Interviewer: What is the target?

Designer: A bacterial RNA 2',3'-cyclic phosphodiesterase. The site spans several strands and loops, mixing aromatic side chains with lysines and arginines.

Interviewer: The target sequence is MRIFIAALLPQEIKKHIALYLDSIKDRVSGVKWESSEKLHITLKFLGDIKDSKLSKIDDKLTSSTLGKSKIKLRLSNFGGFPSLYRPKILYVGFSESPAIVDLQHTIDSGLQEIGFERDKRKFIPHVTIGRVKSKFKITAPLPIIEEKIFSIETIAVVRSFMDNRGSEYENLSVYQLK

The starting minibinder is HERRYRMSAEARALLKELFARAARERGLVMDDNNEEAMEDFAGPEEVDEDEMEEIEDFLERHATPEEIAEFRRLLQ

Here is the predicted structure of the unmutated complex.
């Protein structure tokens, strides 16, 4: 099964992003937008995992999140990769937050102990909001998304699988921050 | 007159490697969705002039002169 570790977004933040996307989608062509239910922050992608590893992953996520405080984030404007003018991936970012970077490093370190390779680069949190599937065009200036300050309260081990609608997600386990 | 370019397996492999490197430098995790974006960008065996312009713009931003020269040799 394919697994990633995510920070889950509060429902109000998913709704905020979804409303912004609705307000701009008639000005932007060529994009397959993410549904609000799928919006998240990926902390670490694990790839194909044998079911027998799930209990070890759960143990490490439990210890990595135990006693950790909720993480305050501030939503910032959206971006594009490889660039905003010719993107393949569209995302929203956040103002600097050492706390989510520290949590990601703790999780990354814990998972290394059970055989997952460390990411050597600094973690930069983001939410993927769309993927360019045909010719990308912006036909009118886009408003800046309204900044929101909120807290990350839940970390999850997420199963990714394909169905007739594309990627689907199932939370296998969740871990509450305090 | 729309020109089309053949993308050798070696050219596609180099472009995929460079895409993945550039994504990681931006903090983008190469999950299934970002791997799909990589395949959409770098996987086609044939590209048109608009697609080649996107590739060239990408190479100018994210590749060394040596990597650009290697890519051009591999387009052959």
């Amino acid at each position: 099964m394919r697994i990633f570790i995510a920070a889950l977004l509060p429902q109000e933040i998913k709704k905020h992003i979804a409303l912004y996307l609705d307000s701009i989608k008639d000005r932007v062509s060529g994009v397959k937008w993410e549904s609000s239910e799928k919006l998240h922050i990926t902390l670490k992608f694990l790839g194909d995992i044998k079911d027998s590893k799930l209990s070890k992953i759960d143990d490490k996520l439990t210890s990595s999140t135990l006693g950790k405080s909720k993480i305050k984030l501030r939503l910032s404007n959206f971006g594009g990769f490889p660039s905003l003018y010719r993107p393949k991936i569209l995302y929203v970012g956040f103002s600097e937050s050492p706390a989510i970077v520290d949590l990601q490093h703790t999780i990354d370190s814990g998972l290394q102990e059970i055989g997952f390779e460390r990411d050597k680069r600094k973690f930069i949190p983001h939410v993927t909001i769309g993927r360019v599937k045909s010719k990308f065009k912006i036909t009118a200036p886009l408003p800046i998304i309204e900044e929101k300050i909120f807290s990350i309260e839940t970390i999850a081990v997420v199963r990714s699988f394909m169905d007739n609608r594309g990627s689907e997600y199932e939370n296998l386990s969740v871990y509450q921050l305090k | 007159h729309e020109r089309r370019y053949r993308m050798s397996a070696e050219a596609r492999a180099l472009l995929k490697e460079l895409f993945a490197r550039a994504a990681r430098e931006r903090g983008l995790v190469m999950d299934d969705n970002n791997e799909e974006a990589m395949e959409d960008f770098a996987g086609p065996e044939e590209v048109d002039e608009d697609e080649m312009e996107e590739i060239e713009d990408f190479l100018e931003r994210h590749a060394t002169p040596e990597e650009i020269a290697e890519f051009r040799r591999l387009l052959q």

Designer: Every structure and binding verdict here comes from computation, not experiment. Mutations are always in the binder, and the residues they contact are the target's.

Interviewer: Take R26Q/R61Y. Arg26, in helix 1, meets Phe81 and hydrogen-bonds to Tyr91 and the Pro82 backbone; Arg61, in helix 3, touches Ser83. Is predicted binding better or worse?

Designer: Better, so this becomes the parent sequence. Gln26 keeps only Phe81, and Tyr61 has no lasting contact. Shedding positive charge near a basic site may help.

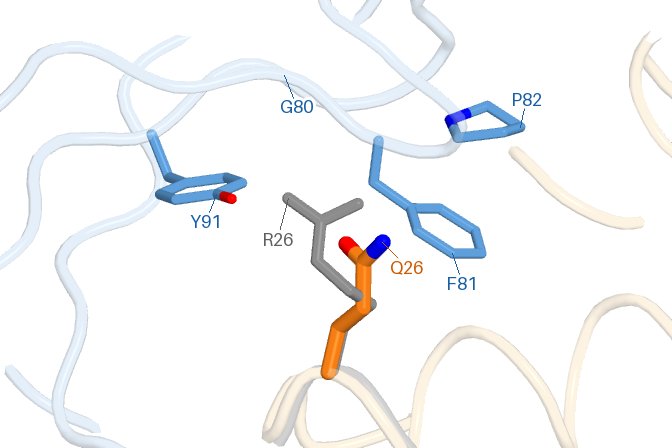
R26Q beside target Phe81, Pro82 and Tyr91, with the old side chain gray, the new orange and target residues blue. These views use one predicted model apiece and draw its polar contacts as dashes; the text follows the consensus of the predictions, so the two can differ.

Interviewer: In L28Y/D40E/F41E, loop residue Leu28 lies against Phe81, Tyr91 and His126. In helix 2, Asp40 pairs with Lys133 and Phe41 meets Lys88. Would you expect a looser hold?

Designer: Yes, far looser, with no reliable placement predicted. Tyrosine may crowd leucine's aromatic niche, though the other mutations could be responsible.

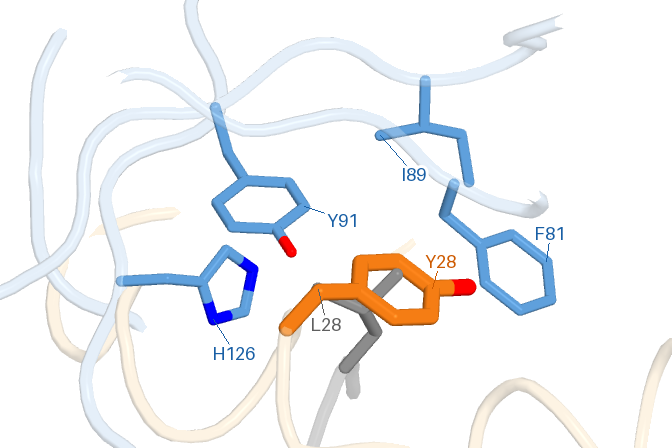
L28Y, overlaid on the parent's pose, near target Phe81, Tyr91 and His126.

Interviewer: D32G/E53T changes Asp32, in helix 2, which meets Phe45 and pairs with Arg2, and Glu53, in helix 3, which pairs with Arg86. True or false: predictions favor it.

Designer: False; they disfavor it. Gly32 only grazes Phe45 and Ser167, and Thr53 brushes Arg86. Losing both salt bridges is the likely cost.

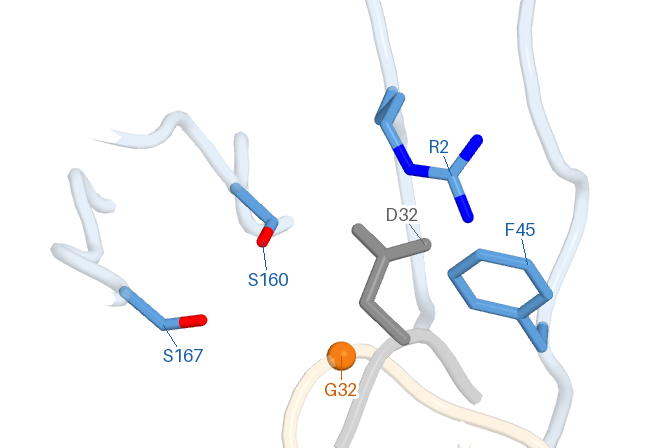
D32G near target Arg2 and Phe45.

Interviewer: G27A/D32Y/F41G alters loop residue Gly27, which skims Lys122, Ile124 and His126, plus Asp32 at Arg2 and Phe41 at Lys88. Predicted gain, loss or wash?

Designer: A large loss, without a dependable pose. Tyrosine cannot replace aspartate's charge, but the blame may be shared.

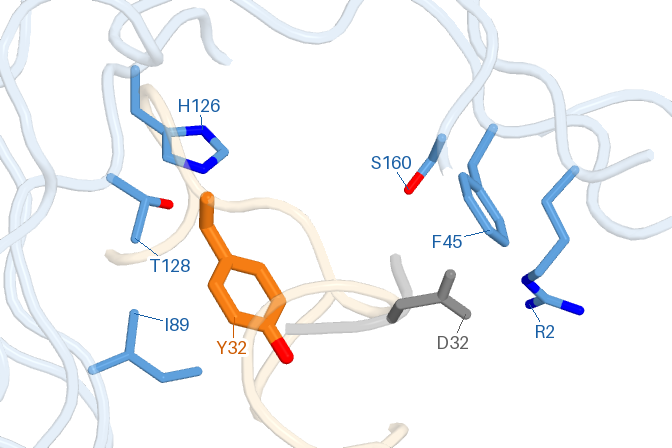
D32Y, overlaid on the parent's pose, near target Arg2 and Phe45.

Interviewer: F19L/A22R/E25D lies in helix 1. Phe19 contacts Phe81, Pro82 and Lys88, Ala22 touches Phe81, and Glu25 pairs with Arg121. Would it outcompete the parent sequence?

Designer: No, it is predicted to lose badly. Arg22 meets Phe81 and bonds to the Pro82 backbone, but Leu19 retains only Pro82 and Asp25 loses the salt bridge. The shorter side chains probably give up too much.

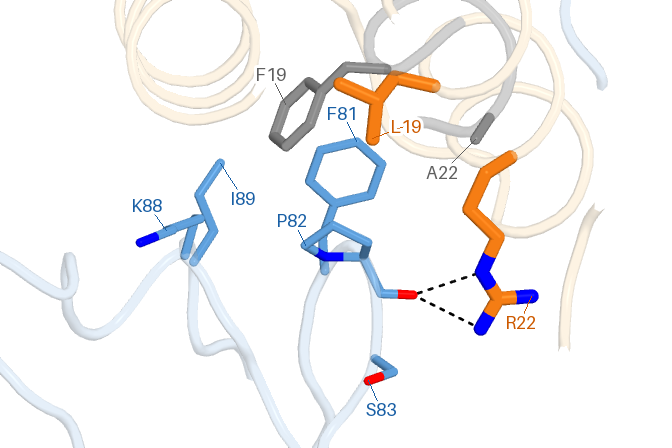
F19L/A22R near target Phe81, Pro82 and Lys88.

Interviewer: With D31Q/E36S, loop residue Asp31 rests on Phe45, and Glu36, in helix 2, pairs with Lys133. Better or worse in the model?

Designer: Much worse, with no settled position. Removing two acids may weaken attraction to this basic surface.

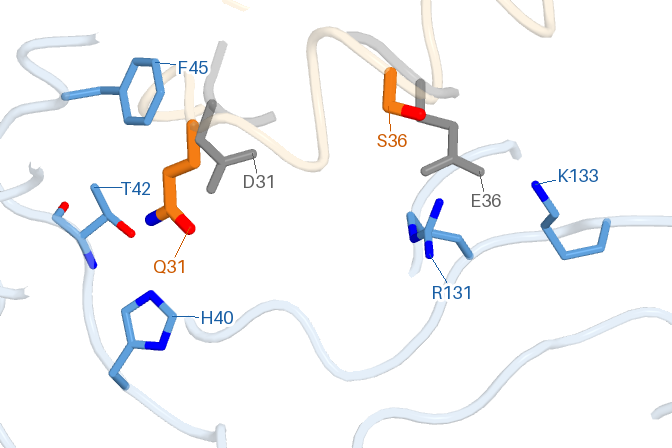
D31Q/E36S, overlaid on the parent's pose, near target Phe45 and Lys133.

Interviewer: In A23L/Q26A/Y61R, helix 1 residues Ala23 and Gln26 touch Phe81, while Tyr61 has no regular partner. Should the modelled hold loosen?

Designer: No, it tightens, and all three carry forward. Leu23 and Ala26 meet Phe81, Arg61 regains Ser83, and binder Asp57 and His62 reach Arg86 and Pro82. Nonpolar surroundings may suit Phe81, but no mutation is isolated.

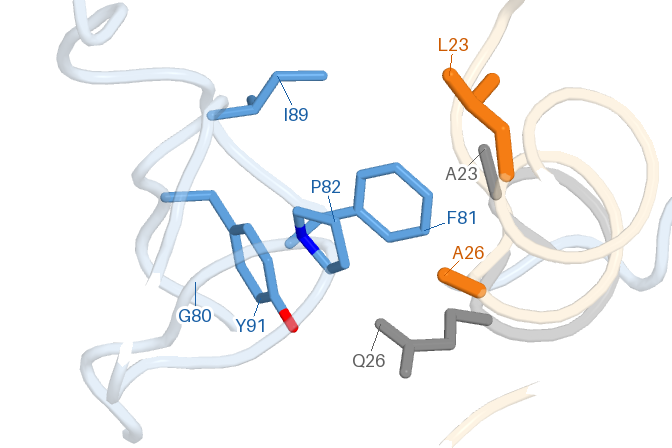
Q26A/A23L near target Phe81, Pro82 and Tyr91.

Interviewer: A22V/M30D/E36A changes Ala22 at Phe81, loop residue Met30 at the edge of Phe45, and Glu36 at Lys133. True or false: this favors predicted binding.

Designer: False, by a wide margin; no trustworthy pose emerges. Valine suits helices poorly, and aspartate removes a hydrophobic side chain; either could matter.

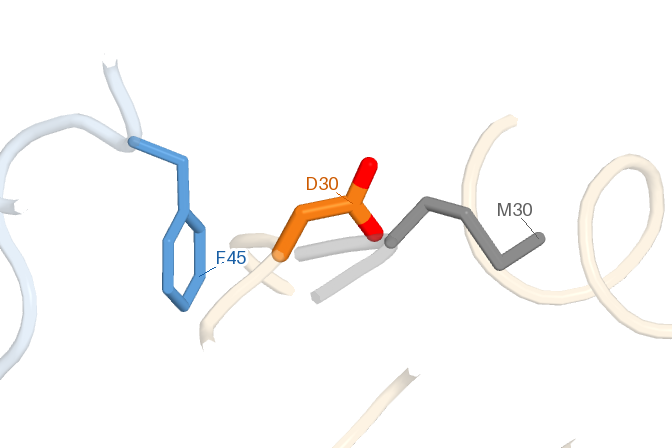
M30D near target Phe45.

Interviewer: A26R/E36R replaces Ala26 at Phe81 and Glu36 at Lys133. Gain, loss or wash?

Designer: A predicted wash, so the parent sequence stays. Arg26 bonds to Tyr91 and the Gly80 and Pro82 backbones; Arg36 meets Arg131 and bonds to Ser167. These contacts may offset the lost salt bridge.

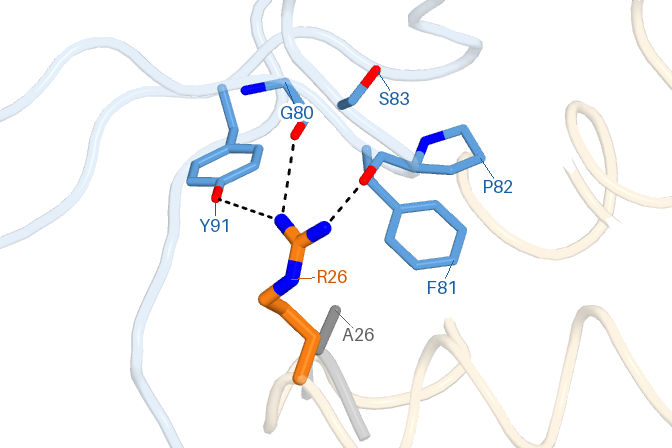
A26R near target Gly80, Phe81, Pro82 and Tyr91.

Interviewer: In G27D/N34M, the Gly27 backbone bonds to Arg121, and Asn34, in helix 2, touches Ile89. Would this variant outcompete its parent?

Designer: No, it is predicted to fall far behind, with its placement unresolved. The loop may need glycine's flexibility, though this pair alone cannot establish that.

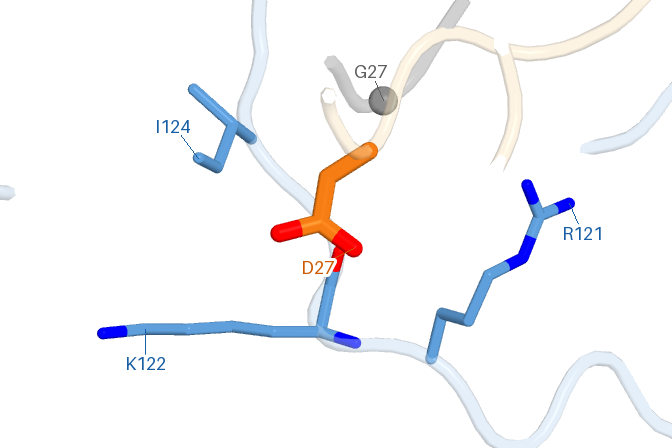
G27D near target Arg121, Lys122 and Ile124.

Interviewer: E25K/G27S changes Glu25, now without a consistent contact, and Gly27 at Arg121. Is computed binding better or worse?

Designer: Far worse. Ser27 meets Ile124 and bonds to the Lys122 backbone, while Lys25 brushes Arg121. Charge repulsion or a strained loop could outweigh those additions.

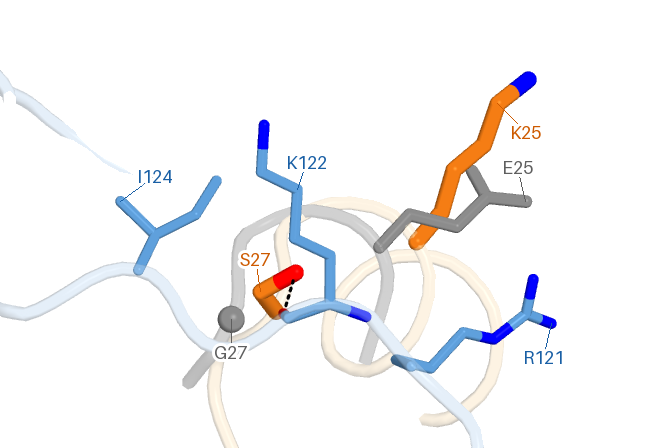
G27S/E25K near target Arg121, Lys122 and Ile124.

Interviewer: For A22G/N33H/F58L, Ala22 touches Phe81; Asn33, in helix 2, meets Arg131 and bonds to Ser167; Phe58, in helix 3, covers Pro82. Would you expect the hold to loosen?

Designer: Yes, it loosens in the model. His33 bonds to target Glu34 and Tyr169, but Gly22 and Leu58 only skim the Phe81–Pro82 patch. Thinner packing there probably hurts.

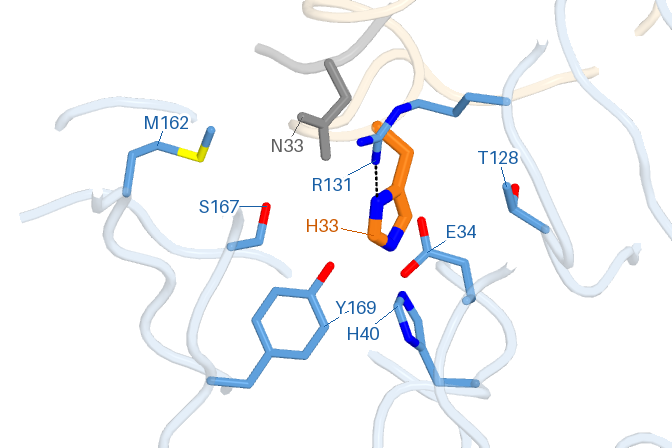
N33H near target Glu34, Thr128, Arg131 and Tyr169.

Interviewer: V29N/D31V/E54M changes loop residues Val29, against Thr42 and Phe45, and Asp31, against Phe45. Glu54, in helix 3, meets Arg86 and pairs with Lys88. True or false: predictions favor it.

Designer: False; they strongly disfavor it and find no convincing pose. Losing a nonpolar contact and two acids could explain that.

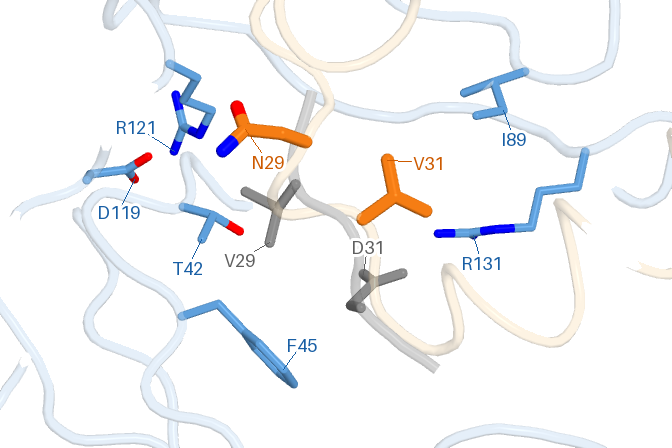
D31V/V29N, overlaid on the parent's pose, near target Thr42 and Phe45.

Interviewer: G27A/L28I alters Gly27 at Arg121 and Leu28 at Phe81 and His126. Predicted gain, loss or wash?

Designer: A heavy loss, leaving the binding geometry uncertain. Both mutations restrict the backbone, which this loop may not tolerate.

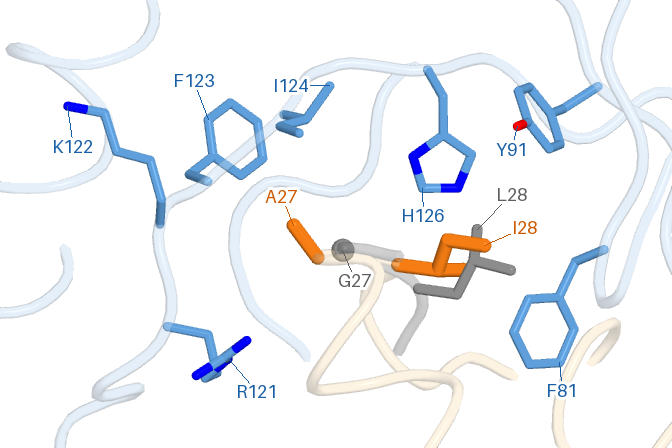
L28I/G27A near target Phe81, Arg121 and His126.

Interviewer: In R24I/V29I, helix 1 residue Arg24 lies along Arg121, and Val29 meets Thr42 and Phe45. Could it outcompete the parent sequence?

Designer: No, it is expected to lose heavily and has no clear pose. The earlier contacts don't explain so large a drop.

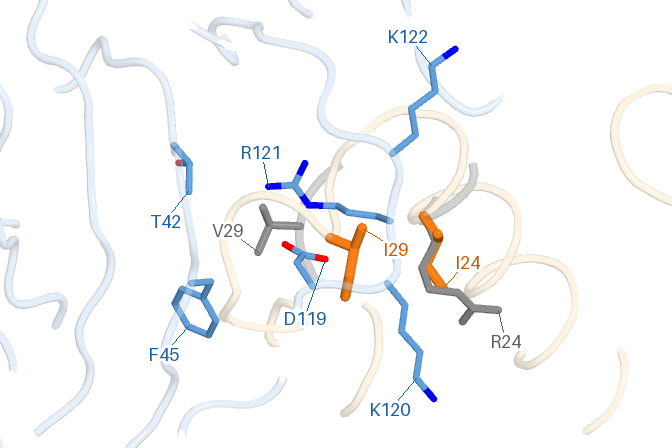
V29I/R24I, overlaid on the parent's pose, near target Thr42, Phe45 and Arg121.

Interviewer: M30Q/N33L changes Met30, grazing Phe45, and Asn33, at Arg131 and Ser167. Better or worse by prediction?

Designer: Much worse, with no credible placement. Leucine cannot make asparagine's side-chain hydrogen bonds, though losing methionine may also count.

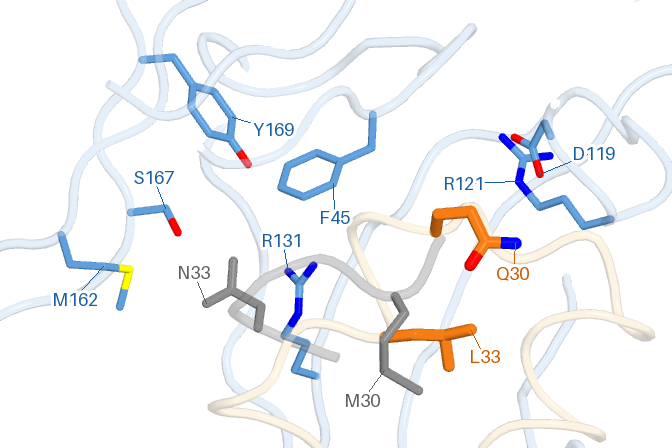
N33L/M30Q, overlaid on the parent's pose, near target Phe45, Arg131 and Ser167.

Interviewer: L23A/N34M changes Leu23 at Phe81 and Asn34 at Ile89. Would you expect a looser hold?

Designer: No, the predicted hold tightens, and both carry forward. Ala23 still touches Phe81, while Met34 spans Phe81 and Ile89, plausibly filling a hydrophobic gap. That points to G27D as the likelier problem in G27D/N34M.

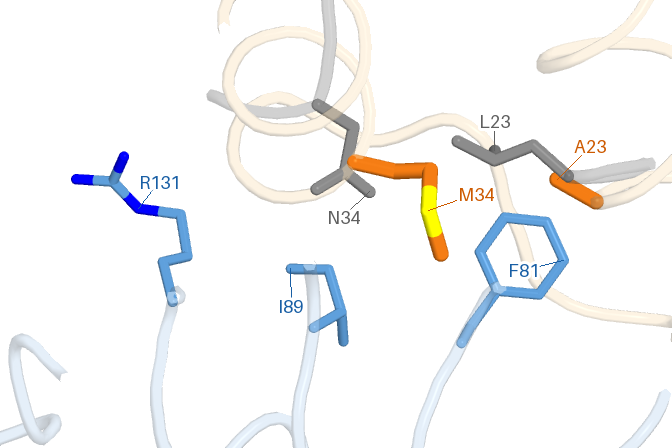
N34M/L23A near target Phe81 and Ile89.

Interviewer: Which design is best overall?

Designer: That last variant, predicted to bind far better than the start, with a confidently modelled interface. After the reversions, only R26A/N34M remains. Its sequence is HERRYRMSAEARALLKELFARAAREAGLVMDDNMEEAMEDFAGPEEVDEDEMEEIEDFLERHATPEEIAEFRRLLQ

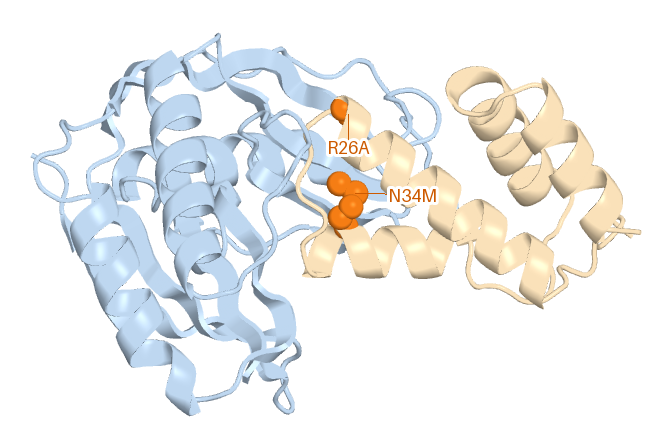
The final complex, with the target pale blue, the binder pale orange and side chains differing from the start as orange spheres.

Interviewer: What does this target want from a binder?

Designer: The predictions favor nonpolar cover for target Phe81, Pro82 and Ile89, supplied by binder Phe19, Ala22, Ala23, Leu28, Met34 and Phe58. They favor keeping the binder's loop from Gly27 to Asp31, with glycine's backbone bonding to target Ile124 and Val29 against Thr42. Binder Asn33 supplies a polar contact with target Glu34.

Around that core, they favor binder acids facing target bases: Asp32 and Glu35 at Arg2, Glu36 at Arg131, Asp40 at Lys133, Asp50 at Lys135, Glu53 at Arg86 and Glu54 at Lys88. They argue against replacing Gly27, reshaping the loop, shrinking the binder's phenylalanines or removing several acids together. Since every variant combines mutations, each single-position preference remains an inference.